Target, an N-acetyltransferase from Micrococcales: MDAHVTKHPEQDRYVLTVDGQERGELTYLTSDTTIELPHTFVDPALRGTGLGVRLVREALEDIRDTTDLRVIPTCPFIATWLLKNPEYRDLTRR

Starting binder, a nanobody of 113 residues: EVQLVESGGGVVQPGGSLRLSCVASRIDVEDTFMAWYRQTPGNQRDWLATILDDGDILYADSVKGRFTVSRDNAKNTVYLQMNSLRPEDTALYYCRDIGNDYWGQGTLVTVSS

Predicted starting complex, target first:
């Protein structure tokens, strides 16, 4: 299983590809100072594989490393993940 | 199943104030991310503010400085204090538990002279 997470700024989203096929996305809405994360989707056939977590984690790491934007976590999946992963919580405090 | 009940809506003149309440059942409001949204007819719900489990609060630019969120954990309630109300604040206001993706039924705020 060959999985990659890539940013597609022309579509305002991060894309999860698995074996060359798009199987998930994390969409965002930016302002000058914030990035709202309202929606995450992963193909139901991939549920339980950890790829949803990978999509979220890698998107958050990219936001941390390449932007100064403050994360606004309005997606249920991302909010639940942040509750369990406090080391990423500083992204909501920038 | 989570239950969220909003209250405190009503009719107020421009420049006035209202305080909305959201009482939660079957969850503790300090264990999730709680949010306020509003909706006008024919439009999607607009995010206004989120209070995180640790008490940090995020605001949309459109309401920053006029709206304040607070939480009373003993009453399991989240509040939205709305000041300096304008006619464009007229909407149905919703409370949401983001982590569990539950919404209240909404409370109507009308700002008119």
């Amino acid at each position: 299983m060959d999985a990659h997470v890539t940013k597609h700024p022309e579509q305002d989203r991060y894309v999860l590809t698995v074996d060359g096929q798009e199987r998930g996305e994390l969409t965002y809405l930016t302002s000058d100072t914030t990035i709202e994360l309202p929606h995450t989707f992963v193909d139901p056939a991939l549920r339980g594989t950890g790829l949803g977590v990978r999509l979220v984690r890698e998107a958050l790491e990219d936001i941390r490393d390449t932007t100064d934007l403050r994360v606004i976590p309005t997606c249920p999946f991302i909010a639940t993940w942040l509750l369990k992963n406090p080391e990423y919580r500083d992204l909501t405090r920038r | 199943e989570v239950q969220l009940v909003e209250s405190g809506g009503g009719v107020v003149q421009p420049g006035g104030s209202l305080r909305l309440s959201c009482v939660a059942s079957r969850i503790d409001v300090e264990d999730t991310f709680m949010a306020w949204y509003r909706q006008t007819p024919g439009n999607q719900r607009d995010w206004l503010a989120t209070i995180l489990d640790d008490g940090d609060i995020l605001y949309a630019d459109s309401v920053k400085g006029r709206f304040t969120v607070s939480r009373d954990n003993a009453k399991n309630t989240v509040y939205l204090q709305m000041n300096s109300l304008r006619p464009e604040d007229t909407a149905l206001y919703y409370c949401r538990d983001i982590g569990n993706d539950y919404w209240g039924q909404g409370t109507l705020v009308t700002v008119s002279s």

The target site combines helical residues (P76, A79, T80, L82, L83, R89, T92, R93), strand residues (E36, R70, I72, P73) and loop residues (S31, T74, C75). Numbering is sequential along each chain and follows no antibody scheme. All structures and effects here come from computational prediction, and none is measured. Each round edits the incumbent, the best binder so far, and is judged against it.

Problem 1. The binder's F33, in CDR1, rests against target P73, A79, L82 and L83. What does F33Y do?

Solution. It is predicted to be strongly deleterious, and the variant cannot be placed reliably on the target. The added hydroxyl may be hard to accommodate on so nonpolar a patch.

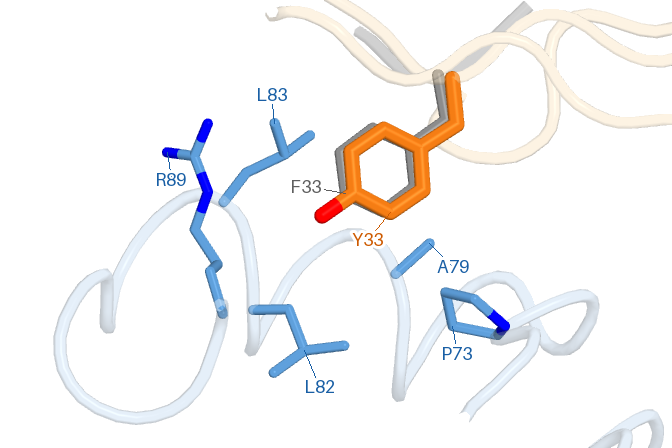
F33Y near target P73, A79, L82 and L83, with the old side chain gray, the new one orange and target residues blue. Here and below, any dashes link polar atoms that lie close in one sampled model; some don't hold up in repeat predictions, and the text doesn't count them.

Problem 2. With F33 on that same patch, how does F33N fare?

Solution. The variant is a far poorer predicted binder, and its position is uncertain. A small polar amide probably cannot replace the ring's broad hydrophobic surface.

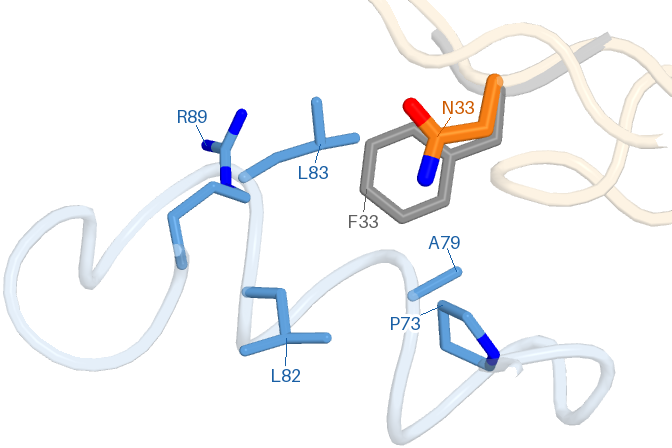
F33N, laid onto the earlier pose, beside target P73, A79, L82 and L83.

Problem 3. In CDR2, the binder's L58 touches target I72. What follows from L58K?

Solution. The edit is expected to hurt badly, and no dependable binding arrangement emerges. Lysine brings a positive charge near target R70, so repulsion is a plausible cause.

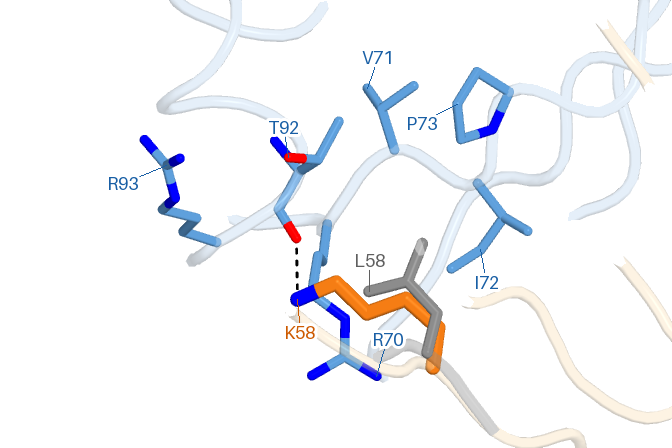
L58K with target R70, I72 and neighboring residues.

Problem 4. The binder's D56, also in CDR2, forms a salt bridge with target R93. What is the effect of D56L?

Solution. It is predicted to be beneficial, and the variant becomes the incumbent. L56 lies against target T92 and R93. Arginine has a hydrocarbon stem that leucine can cover, and the lost bridge may have been dispensable because the binder's D54 also pairs with R93.

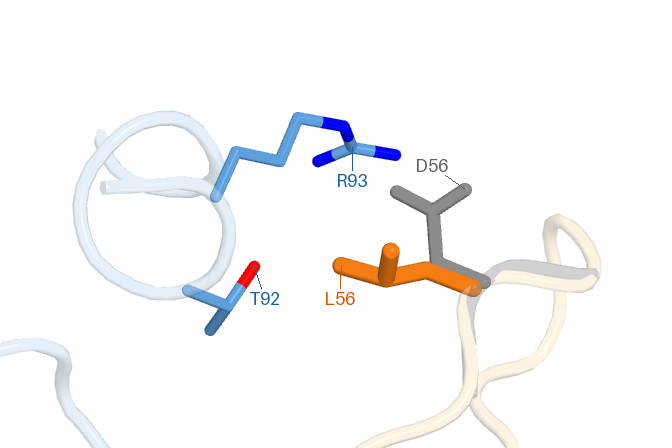
D56L beside target T92 and R93.

Problem 5. In CDR3, the binder's I98 contacts target T74 and A79. How does I98L compare?

Solution. The change is predicted to be neutral, so I98 stays. Leucine keeps the contact with T74 but not A79, which suggests that this position tolerates some variation in shape.

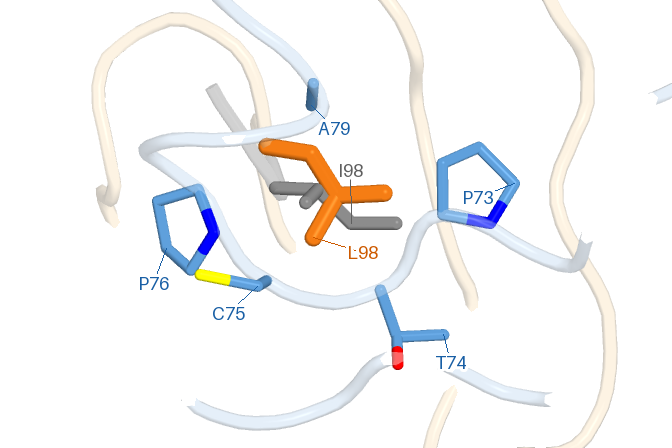
I98L near target T74, P76 and A79.

Problem 6. The binder's F33 still covers target P73, A79, L82 and L83. What happens with F33T?

Solution. A large loss of binding is predicted, with no trustworthy placement of the nanobody. Threonine is short and partly polar, and probably leaves much of the patch uncovered.

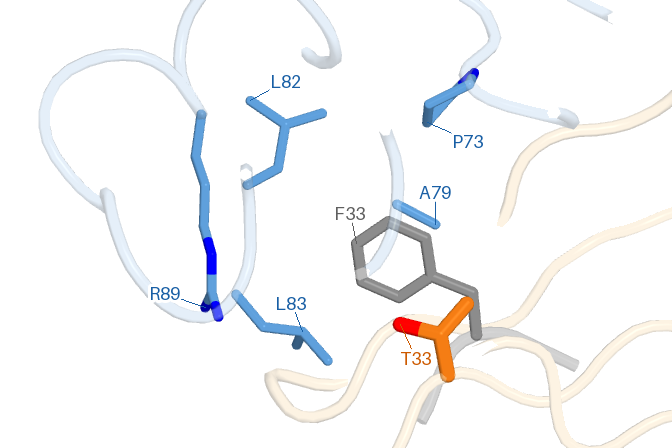
F33T facing target P73, A79, L82 and L83.

Problem 7. What does F33Y do to that same set of contacts now that the binder carries L56?

Solution. Again it is predicted to be very harmful. This time the complex can be modelled: Y33 reaches target P73, A79 and L83 but misses L82, and the binder's L56 loses target T92. The hydroxyl may shift the ring enough to disturb CDR2 as well.

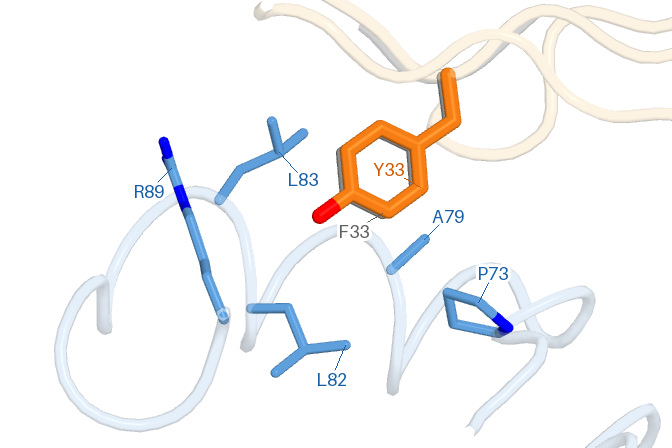
F33Y in the L56 design, with target P73, A79, L82 and L83.

Problem 8. The binder's D54, in CDR2, makes a salt bridge with target R93. What comes of D54A?

Solution. The result is a much poorer predicted binder whose placement is unresolved. With D56 already replaced, alanine removes the remaining acidic partner of R93, which probably explains the cost.

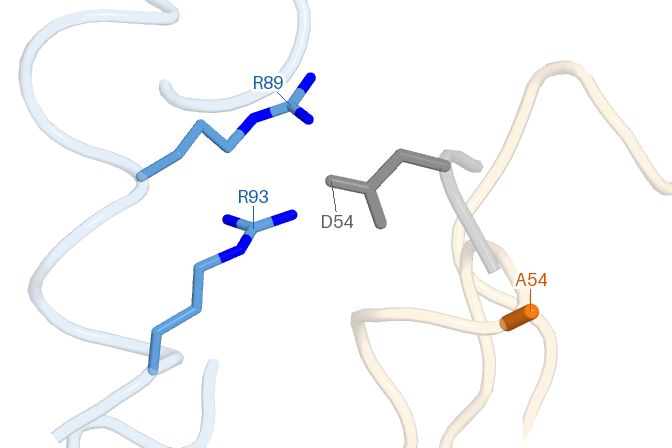
D54A, laid onto the earlier pose, near target R89 and R93.

Problem 9. In the incumbent, G99 of CDR3 only grazes target P76, A79 and T80. How does G99P fare?

Solution. It is expected to help greatly, and P99 joins L56 in the incumbent. The proline ring settles against target A79, T80 and L83. It supplies nonpolar surface that glycine lacks, and it may also stiffen the loop in a shape that suits the helix.

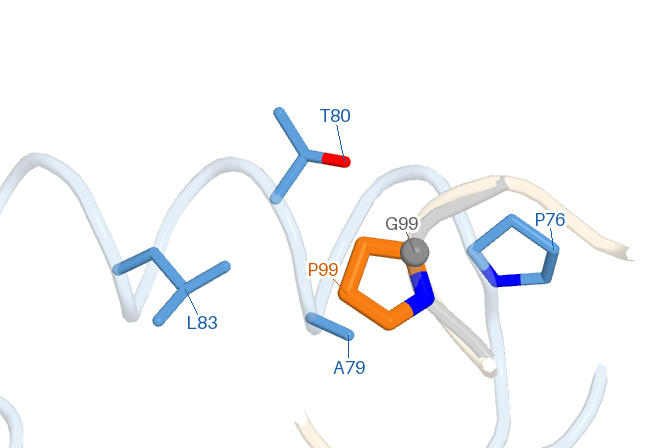
G99P beside target P76, A79, T80 and L83.

Problem 10. The binder's D53, in CDR2, leans on target L83 and forms a salt bridge with R89. What does D53G do?

Solution. The prediction is strongly deleterious. G53 makes no lasting contact with the target. The binder's F33, which in the incumbent also reaches target R89, loses that contact, and L56 loses target T92. The aspartate may therefore hold R89 in place as well as pairing with its charge.

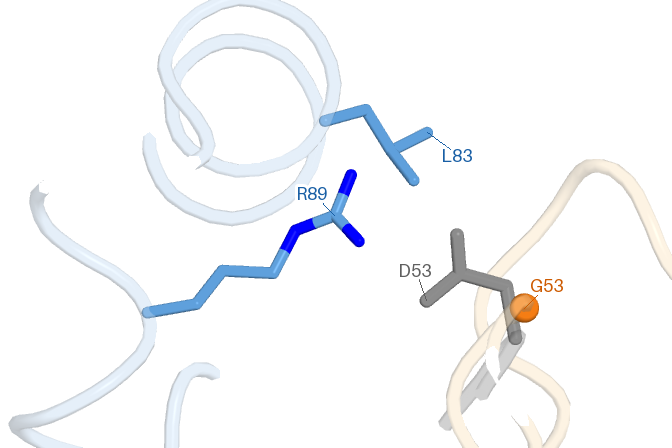
D53G with target L83 and R89.

Problem 11. The binder's I98 sits against target T74 and A79. What is the effect of I98V?

Solution. It is predicted to be harmless but no real improvement, and the incumbent stands. Valine keeps both contacts, and the backbone of the binder's P99 gains a hydrogen bond to target T80. Isoleucine's extra carbon seems to matter little.

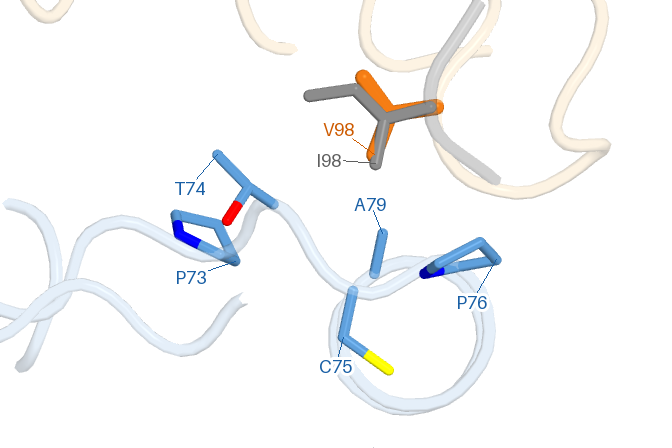
I98V near target T74, P76 and A79.

Problem 12. Given the contacts of the binder's D53 with target L83 and R89, what follows from D53S?

Solution. Serine is expected to hurt severely. It only brushes L83 and R89, and the binder's F33 again loses R89. Together with the glycine result, this suggests that the position needs aspartate's charge, its reach, or both.

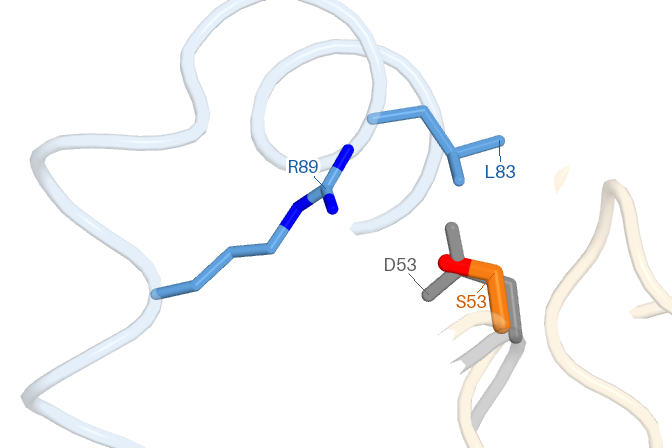
D53S with target L83 and R89.

Problem 13. The incumbent's F33 touches target P73, A79, L82, L83 and R89. How does F33V compare?

Solution. This variant is a far poorer predicted binder. Valine retains only L83. It is nonpolar but apparently too small to span the patch.

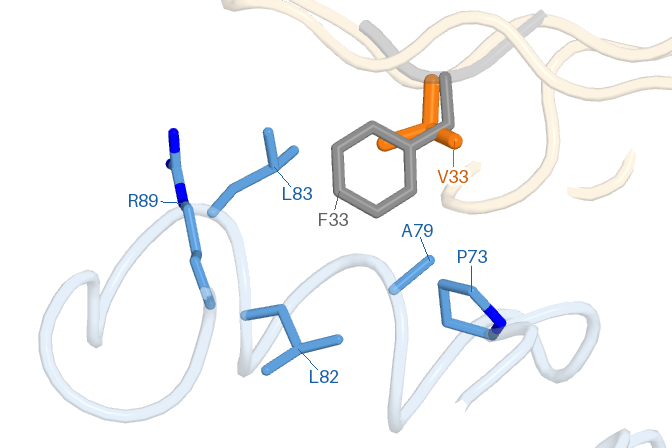
F33V facing target P73, A79, L82, L83 and R89.

Problem 14. Starting from those same F33 contacts, what happens with F33L?

Solution. It too is predicted to be very harmful. Leucine reaches target A79 and L83 but not P73, L82 or R89. Taken together, the variants here suggest a need for a broad, flat ring with no polar tip.

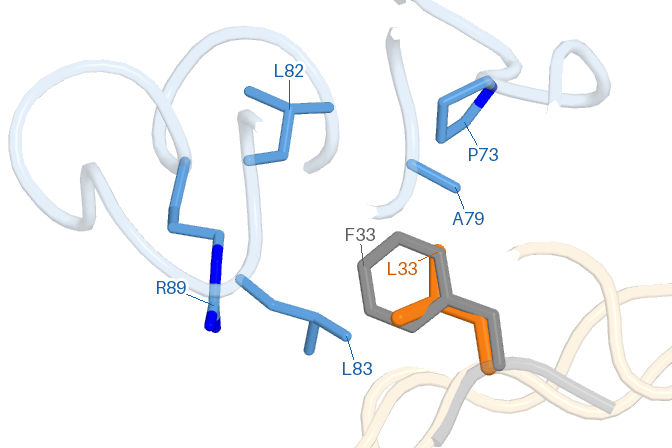
F33L facing target P73, A79, L82, L83 and R89.

Problem 15. The binder's L58 still rests on target I72. What does L58S do?

Solution. The edit is predicted to be helpful, and the incumbent now carries D56L/L58S/G99P. S58 forms a hydrogen bond with target R70 in place of the I72 contact, while the binder's L56 gains R70 and gives up target T92. A small, uncharged hydroxyl can plausibly accept a hydrogen bond from the arginine that lysine would repel, and it may leave room for L56.

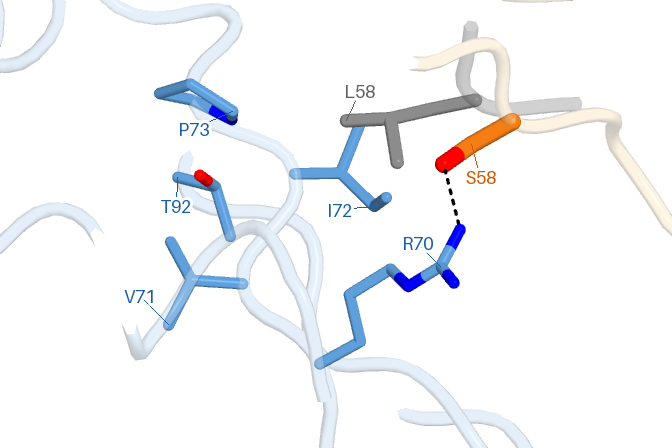
L58S with target R70, I72 and neighboring residues.

Problem 16. In CDR3, the binder's D101 touches target P76. What comes of D101N?

Solution. Predicted binding is essentially unchanged, so D101 stays. Asparagine is similar in shape and keeps the P76 contact, suggesting that the charge contributes little here.

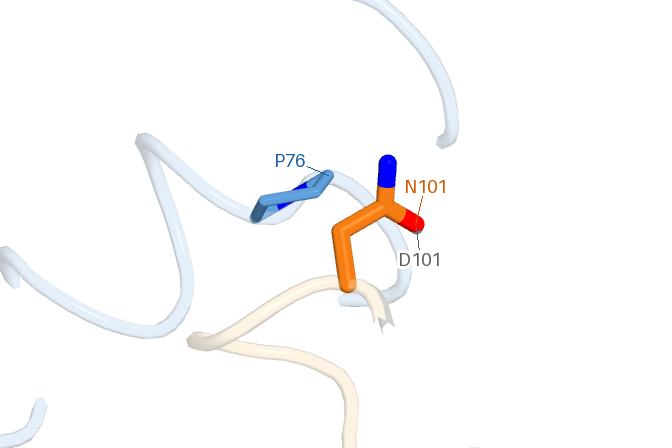
D101N beside target P76.

The best design overall carries D56L/L58S/G99P. It is a far better predicted binder than the starting nanobody, and its interface is modelled with confidence.

Its sequence: EVQLVESGGGVVQPGGSLRLSCVASRIDVEDTFMAWYRQTPGNQRDWLATILDDGLISYADSVKGRFTVSRDNAKNTVYLQMNSLRPEDTALYYCRDIPNDYWGQGTLVTVSS

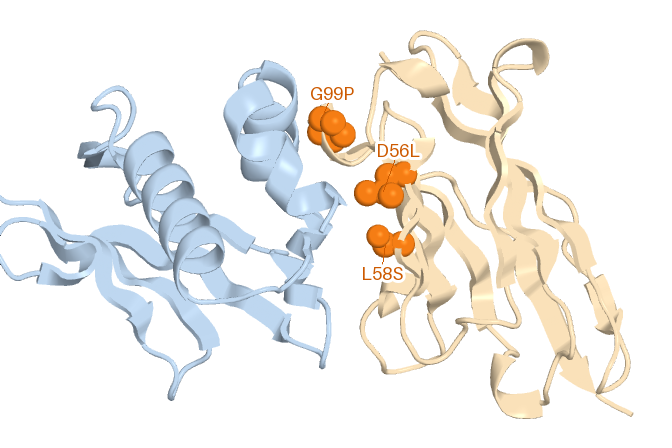
The final complex, with the target pale blue, the binder pale orange and the side chains that differ from the start as orange spheres.

For this target, the predictions favor a nonpolar core with acidic residues beside it. Phenylalanine at binder position 33 covers target P73, A79, L82 and L83, and proline at 99 extends that coverage along the helix at A79, T80 and L83. Binder D53 pairs with target R89, and in the final model D54 pairs with both R89 and R93. Nearby, leucine is preferred to aspartate at binder position 56, where it lies against target R70 and R93, and serine at 58 offers R70 a hydrogen bond.

Binder position 98 accepts isoleucine, leucine or valine, and 101 accepts aspartate or asparagine. The binder's W47 contacts target I72 and T74, L52 contacts T92, and R96 hydrogen-bonds to the backbone of T74, but their importance is untested. The predictions argue against smaller or more polar residues at binder position 33, even tyrosine, against trading D53 or D54 for small neutral residues, and against lysine at 58, next to target R70.